The surface this binder covers on its target, a DinB family protein from Mucilaginibacter, is a largely hydrophobic stretch of helices, dotted with histidines and bordered by loops rich in phenylalanine and proline. All structures and binding changes here come from a computational model, not from experiment.

Target sequence: MNLPRLRSHIKNRIAMKDLLKELQDTKSELTNLISSISEDDFNAIPFESCWTPSQVTEHIINAVGVDMLYGETKPTPRSPDDKIAETAKLFLNMEIKMESPGFIYPSGKQHSKAEMLDIVNNKFTGLINAVKTLDLSLTCTAFEIPGFGEFTRLEFIWFYIYHTQRHIFQLKNIAKALAG

Starting minibinder: SEEEIDRRIESIKKNAKDPIDQLIALALFLQTIPPEDEEAIKRVLSKHFGNVDDSILSLLFLFF

The predicted pose of the binder on its target:
């Protein structure tokens, strides 16, 4: 999680060039991190009741909903980036709370690093292609983010970026624990 | 139960101070739900927020 950049997103509108850079940087950071984890550690439990690196990676992949961007849409009667600042505030708040590990439904599946790296690449390529080809100003109507309401394609993409970055931080902590 | 999940989500929606508080409270609540209740969670969330698939459910688990 890049706190200075996140604080900047709260204060300032974000340019399209910055969106593509952030997607490329986030993809690279995730893939480099996964690559740096040994195959033995990738599916290892770092400590009691904690996800493996494979499980965190699976969670990240599942949460990146490229298909949401291609669902039903409508015109947006507001600035299409209005909710990005509040979304950044959400993840800044959760960054403060991330000093403790959390737990949800563990997957029993084991995955190879090569398999996961391929899926990560496909998901982020999908996001990058959506940025380049879709009208990001349109409102996605299939689902509302609780508390925030309906998001535009642009706002969903930033949500996916911030969510991924949160779990990259988690994954770094897990990898450090496994290396020790 | 589905009814208990619905009451908790309604309470979160009513008592939340702002959008961030609501989403964080929901995420914390979802972490307490056992895996066998996943289908019930999906149904109740869909009632409140729209179609919830596995991708959306994963996205709502923000604390990991």
């Amino acid at each position: 999680m890049n706190l200075p950049r996140l604080r900047s997103h709260i204060k300032n509108r974000i340019a399209m060039k910055d969106l593509l850079k952030e997607l490329q940087d986030t993809k690279s950071e995730l893939t480099n991190l996964i690559s740096s984890i040994s195959e033995d550690d990738f599916n290892a439990i770092p400590f009691e009741s904690c996800w493996t690196p494979s499980q965190v990676t699976e969670h990240i992949i599942n949460a990146v909903g490229v298909d949401m961007l291609y669902g039903e849409t409508k015109p947006t009667p507001r600035s299409p980036d209005d909710k990005i600042a509040e979304t950044a505030k959400l993840f800044l708040n959760m960054e403060i709370k991330m000093e403790s590990p959390g737990f949800i439904y563990p997957s029993g599946k084991q995955h190879s690093k090569a398999e996961m790296l391929d899926i990560v690449n496909n998901k982020f390529t999908g996001l990058i292609n959506a940025v380049k080809t879709l009208d990001l100003s349109l409102t996605c109507t299939a689902f509302e983010i609780p508390g925030f309401g309906e998001f535009t394609r642009l706002e969903f993409i930033w949500f996916y970026i911030y969510h991924t970055q949160r779990h990259i931080f988690q994954l770094k902590n897990i990898a450090k624990a496994l290396a020790g | 139960s589905e009814e208990e999940i619905d009451r908790r989500i309604e309470s979160i929606k009513k008592n939340a101070k702002d959008p961030i508080d609501q989403l964080i409270a929901l995420a914390l609540f979802l972490q307490t739900i056992p895996p066998e209740d996943e289908e019930a969670i999906k149904r109740v969330l869909s009632k409140h927020f729209g179609n919830v698939d596995d991708s959306i459910l994963s996205l709502l688990f923000l604390f990991f």

Each design is compared with the baseline, the best binder so far. Mutations always refer to the binder.

The first design is D53P/L62N/F63P. In the binder, Asp53 has no steady contact, Leu62 lies against target Phe91, Met94 and Phe159, and Phe63 against Met94. The result is a poorer predicted binder. Pro53 reaches target Met68, but the new asparagine makes only a backbone hydrogen bond to target His59, and Pro63 hardly engages. Lost hydrophobic packing is a plausible cause.

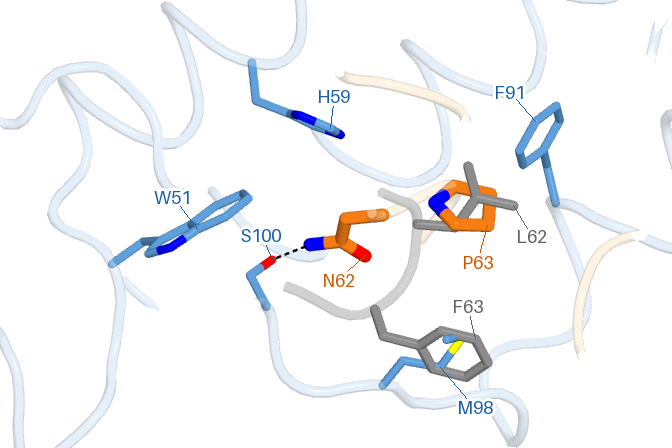
L62N/F63P near target His59, Phe91 and Met98, with the old binder laid onto the new pose; old side chains are gray, new ones orange and target residues blue. Dashes in these pictures mark polar contacts in a single prediction; the text follows the consensus of the predictions, so the two can differ.

N51R/D53P/L59I changes binder Asn51, which pairs backbones with target Ala142, the free Asp53, and Leu59, which sits among target Ala63, Phe159, Tyr160 and His163. Computed binding goes down. The backbone pairing disappears and Ile59 misses target Tyr160, losses that Pro53's contacts with target Met68 and Phe143 apparently cannot offset.

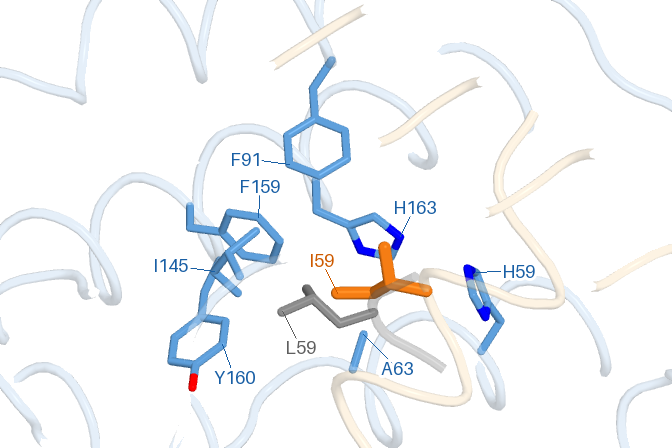
L59I among target Ala63, Phe159, Tyr160 and His163.

L59I alone tests that same leucine site. It is predicted to destabilize the complex. Isoleucine keeps target Ala63 and Phe159 but loses Tyr160 and His163. Branching closer to the backbone probably makes it a worse fit, despite its equal size.

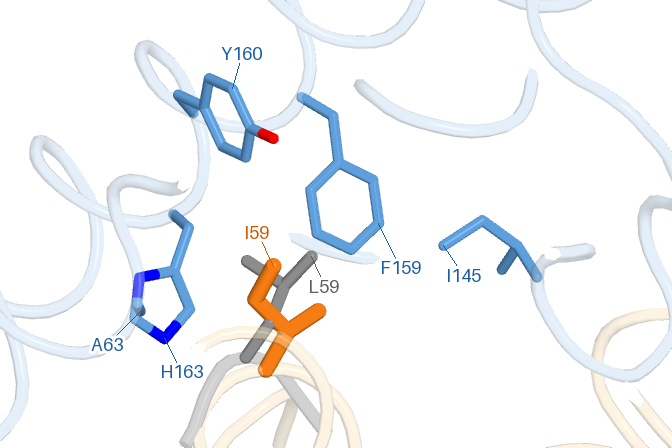
L59I beside target Ala63, Phe159 and Tyr160.

In E38K/N51R/I56V, binder Glu38 starts without a steady partner, Asn51 pairs with target Ala142, and Ile56 touches target Met68 and Phe143. Computed binding goes up, and all three mutations enter the baseline. Lys38 now rests on target Phe103, Arg51 preserves the backbone bond, and Val56 keeps only Phe143. Lysine's long chain may suit the aromatic ring, though no mutation can be credited separately.

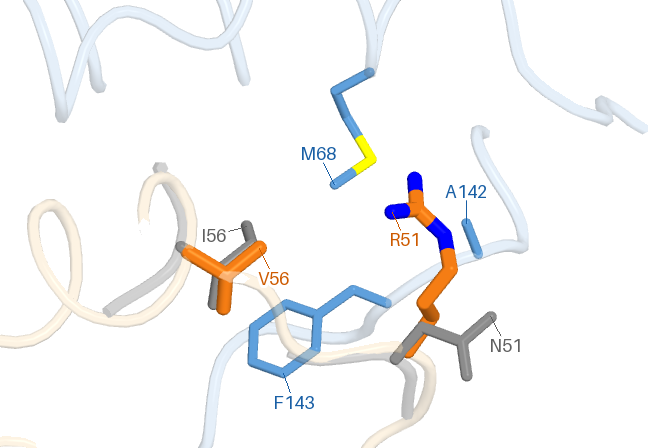
I56V and N51R near target Met68, Ala142 and Phe143.

K38E/R51N/V56M reverses two of those mutations and lengthens the valine, affecting contacts with target Phe103, Ala142 and Phe143, respectively. This is a much poorer predicted binder. Glu38 leaves Phe103, while Asn51 holds the backbone bond and Met56 adds target Met68. Reaching that methionine does not appear to compensate.

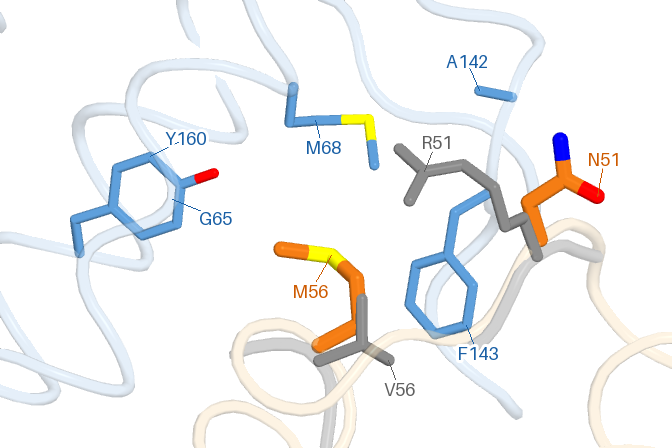
V56M and R51N near target Met68, Ala142 and Phe143.

L30R/I33M/K38P replaces binder Leu30, Ile33 and Lys38, all touching target Phe103. By the model, it is far less likely to bind. No reliable pose emerges, so new contacts cannot be read. A charge replacing leucine, or a proline within a helix, could be responsible.

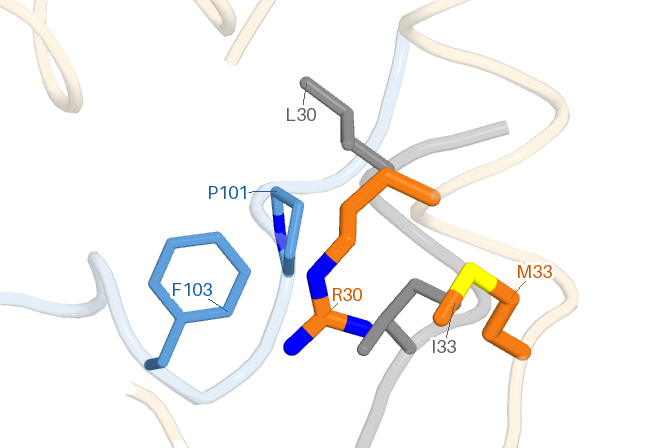
L30R and I33M near target Pro101 and Phe103.

Next is P19G/S58H/F61L. Binder Pro19 lies on target Gly147 and Phe148, and Ser58 on Asn62 and Ala63. Binder Phe61 touches target Phe103 and Ile104, with backbone bonds to His59 and His163. The combination is predicted to stabilize the complex and becomes the baseline. Gly19 makes little contact, Leu61 adds target Pro101, and His58 hydrogen-bonds to target His59 and Asn62, plus His163 through its backbone. Histidine's longer polar reach may help, although it is not tested alone.

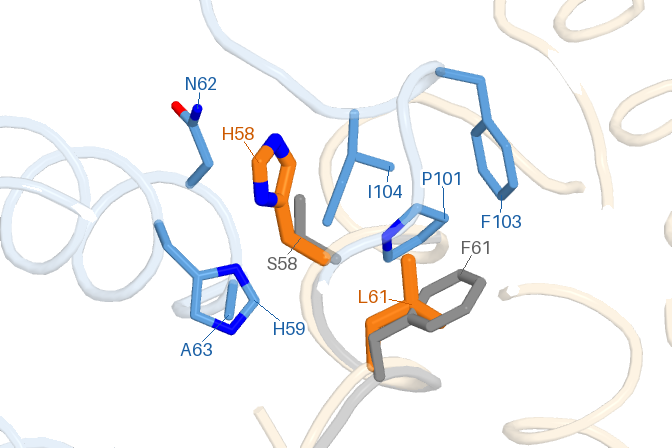
S58H and F61L near target His59, Asn62, Pro101 and Ile104.

With I24V/G50S/L57Y, the outgoing binder residues are Ile24, grazing target Met98; Gly50, grazing Ala142 and Phe143; and Leu57, resting on Phe103. Computed binding drops sharply. Val24 brushes target Leu90, Ser50 meets Phe143 and Tyr57 meets Tyr105. Binder Phe49 loses its backbone bond to target Glu144, suggesting that the neighbouring glycine allows a useful loop shape.

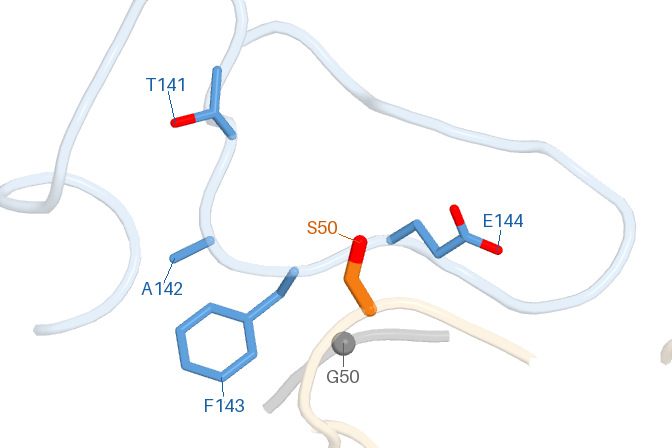
G50S beside target Ala142, Phe143 and Glu144.

G19A/I20W/L62F enlarges binder Gly19, loosely near target Gly147; Ile20, against target Leu90 and Phe148; and Leu62, against Leu90 and Phe91. The complex is predicted to be strongly destabilized. Ala19 contacts target Gly147 and Phe148, Trp20 loses Phe148, and Phe62 keeps the leucine's partners. Crowding is possible, but the contacts do not clearly explain so large a drop.

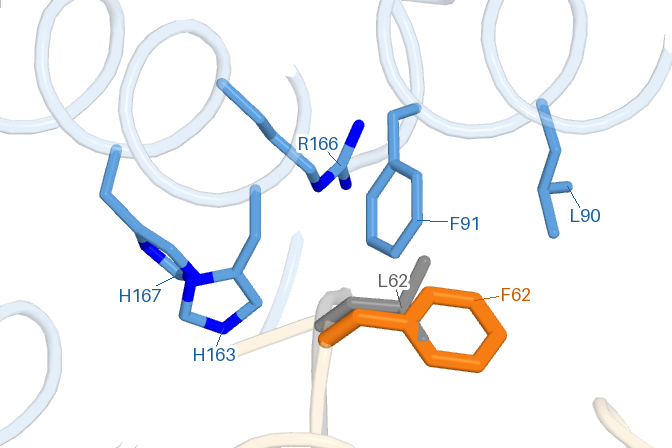
L62F among target Leu90, Phe91 and Arg166.

L30Y/S55W/L62W puts aromatics in place of binder Leu30, on target Phe103; Ser55, hydrogen-bonded to the backbone of target Asn62; and Leu62, on target Leu90 and Phe91. It makes a far poorer predicted binder. Tyr30 adds target Pro101, Trp55 covers Gly65, Met68 and Tyr160, and Trp62 adds His163. However, the serine's bond is gone and binder Leu59 leaves target His163, so the bulk may displace well-seated neighbours.

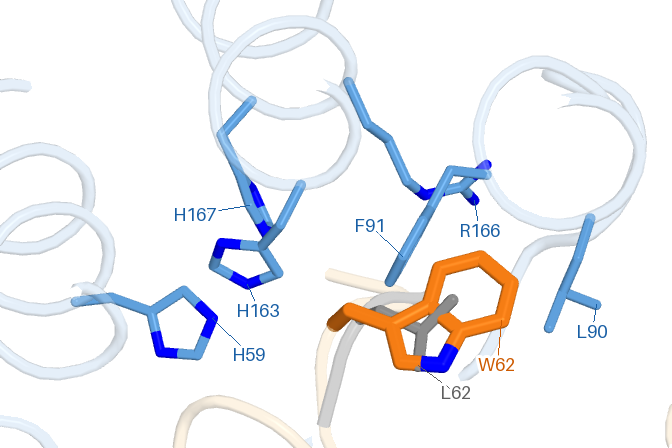
L62W among target Leu90, Phe91 and His163.

L23M/I33L/F64P involves binder Leu23, on target Leu90, Pro146 and Phe148; Ile33, on Phe103; and Phe64, spread across target Trp51, His59 and the loop around Ser100. Computed binding is essentially unchanged, and the baseline stays. Met23 adds target Ile145, and Leu33 loosens from Phe103. Pro64 packs only against target Met98 but retains the backbone bond to Gln170. Opposing effects could be cancelling.

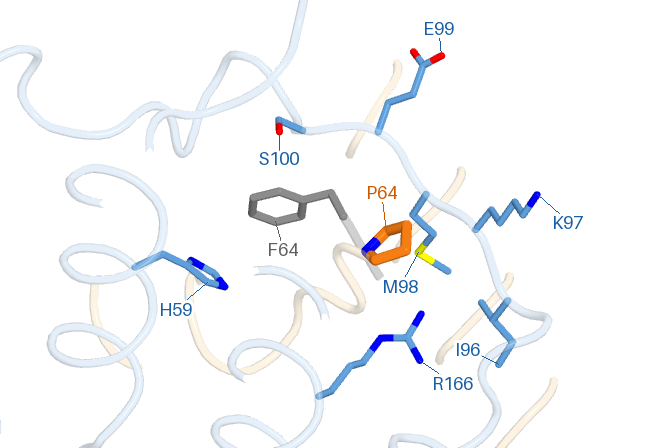
F64P near target His59, Met98 and Ser100.

F64P by itself removes that same broadly contacting terminal ring. The design is more likely to bind, by the model, and becomes the baseline. Pro64 touches target Trp51 and keeps the Gln170 bond, while the backbone of binder Leu62 gains bonds to target His59 and His163. A compact, rigid end may help seat the tail. This also suggests that L23M/I33L offset the benefit earlier.

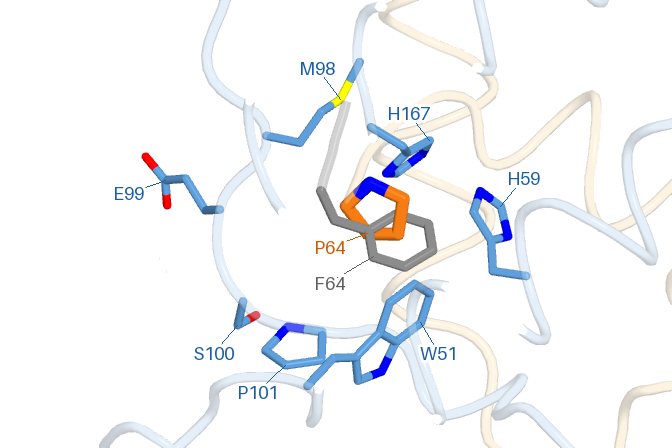
F64P near target Trp51, His59 and His167.

D53P/L59I/P64L alters the free binder Asp53, Leu59 at target Ala63, Phe159 and Tyr160, and Pro64 at target Trp51 and Gln170. Computed binding falls steeply. Pro53 meets target Met68 and Phe143, Ile59 again misses Tyr160, and Leu64 moves to target Phe91, His163 and His167. A shifted tail probably compounds the predicted cost of L59I.

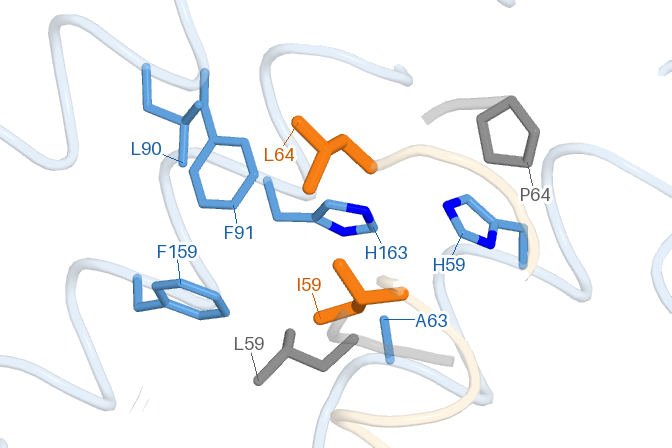
P64L and L59I near target Phe91, Phe159 and His163, with the old binder laid onto the new pose.

In I20V/Q22T/D53P, binder Ile20 starts on target Glu86, Leu90 and Phe148, Gln22 hydrogen-bonds to the backbone of target Gly147, and Asp53 is unengaged. The model rates it far less likely to bind. Val20 loses Leu90 and Thr22 loses the bond, perhaps because both are shorter. Pro53 again meets target Met68 and Phe143, while the backbone pairings with Ala142 and Glu144 vanish.

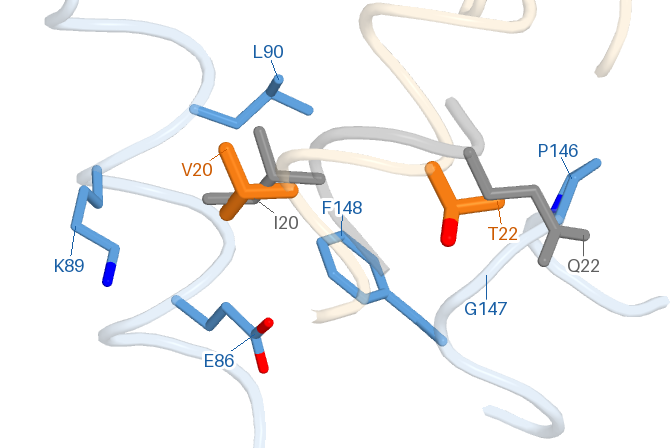
I20V and Q22T near target Glu86, Leu90 and Gly147.

Q22T/A27S/L62N changes that same glutamine, binder Ala27 on target Met98, and Leu62, which packs against target Leu90 and Met98 and bonds to the histidines through its backbone. These mutations are predicted to destabilize the complex greatly. Thr22 again lacks the Gly147 bond, Ser27 disengages, and the asparagine shifts to target Trp51 and His59. Polar groups seem ill suited to the patch around Met98.

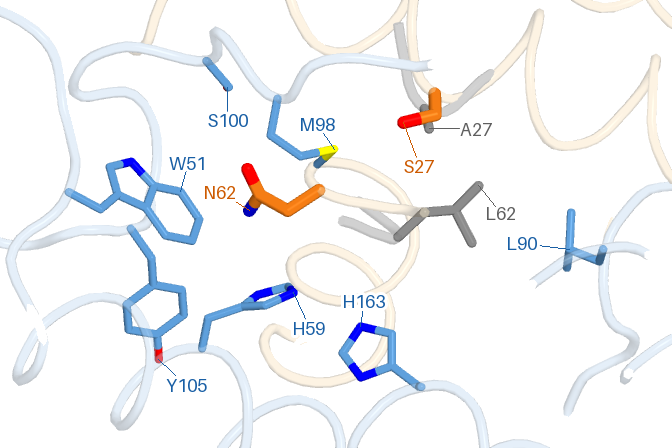
L62N and A27S near target Trp51, His59, Leu90 and Met98.

L28E/I33E/L57M replaces binder Leu28, on target Met98; Ile33, skimming Phe103 and Ile104; and Leu57, on Ile104. Computed binding stays about level, so the baseline is retained. Glu28 loses contact, Glu33 meets target Phe103, and Met57 keeps Ile104. These positions appear fairly tolerant, even of charge at the first two.

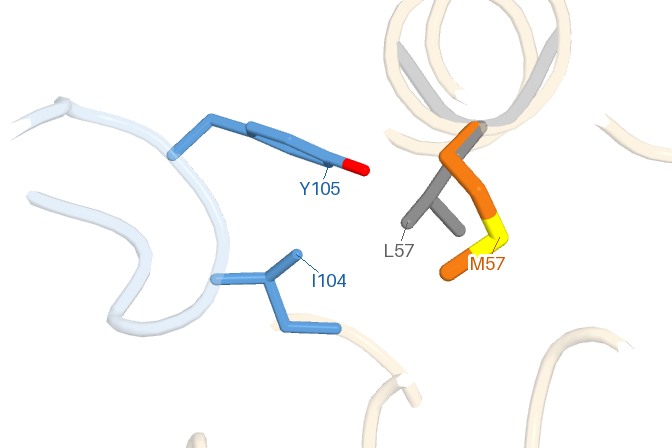
L57M beside target Ile104 and Tyr105.

R51Y/S55A/L60Y affects binder Arg51, paired with target Ala142; Ser55, bonded to the backbone of target Asn62; and Leu60, on target Phe143 and Pro146. The outcome is a much poorer predicted binder. Tyr51 keeps the pairing, but Ala55 has no hydroxyl to donate and Tyr60 loses Phe143. Either loss could contribute.

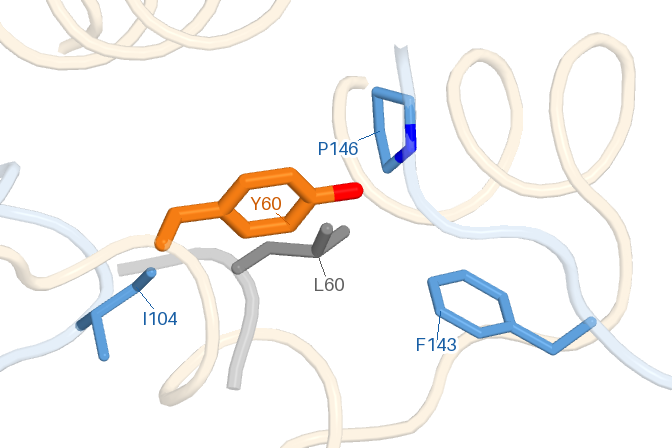
L60Y near target Ile104, Phe143 and Pro146.

The best design overall carries P19G/E38K/N51R/I56V/S58H/F61L/F64P. It is a far better predicted binder than the start, with a confidently modelled interface.

Final sequence: SEEEIDRRIESIKKNAKDGIDQLIALALFLQTIPPEDKEAIKRVLSKHFGRVDDSVLHLLLLFP

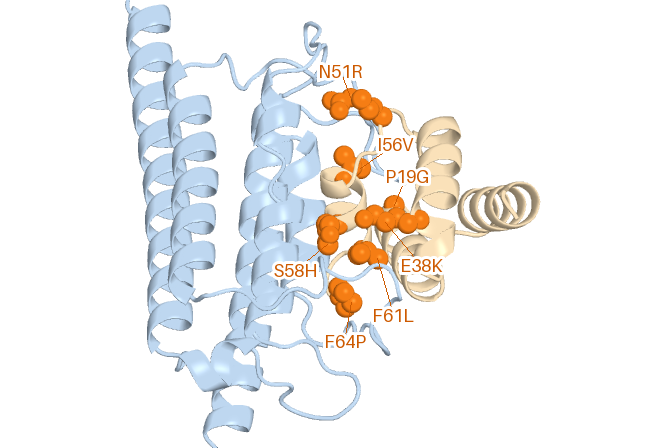
The final complex, with the target pale blue, the binder pale orange and side chains that differ from the start as orange spheres.

The predictions favor medium-sized hydrophobic side chains at the centre: binder Ile20 and Leu23 against target Phe148, Leu59 against Phe159 and Tyr160, Leu60 against Phe143 and Pro146, and Leu62 against Leu90 and Met98. Binder Phe63 adds aromatic packing around target Phe91, followed by a compact Pro64.

They also favor well-placed hydrogen bonds: binder Gln22 and Ser55 to the target backbone, His58 to target His59, and backbone pairing from binder Phe49 and Arg51, flanking Gly50, to target Glu144 and Ala142.

The models argue against isoleucine at binder position 59, asparagine or aromatics at 62, proline at 53, and losing the hydrogen-bonding side chains at 22 and 55. Only L59I and F64P are tested alone, so the other preferences are inferred from combinations.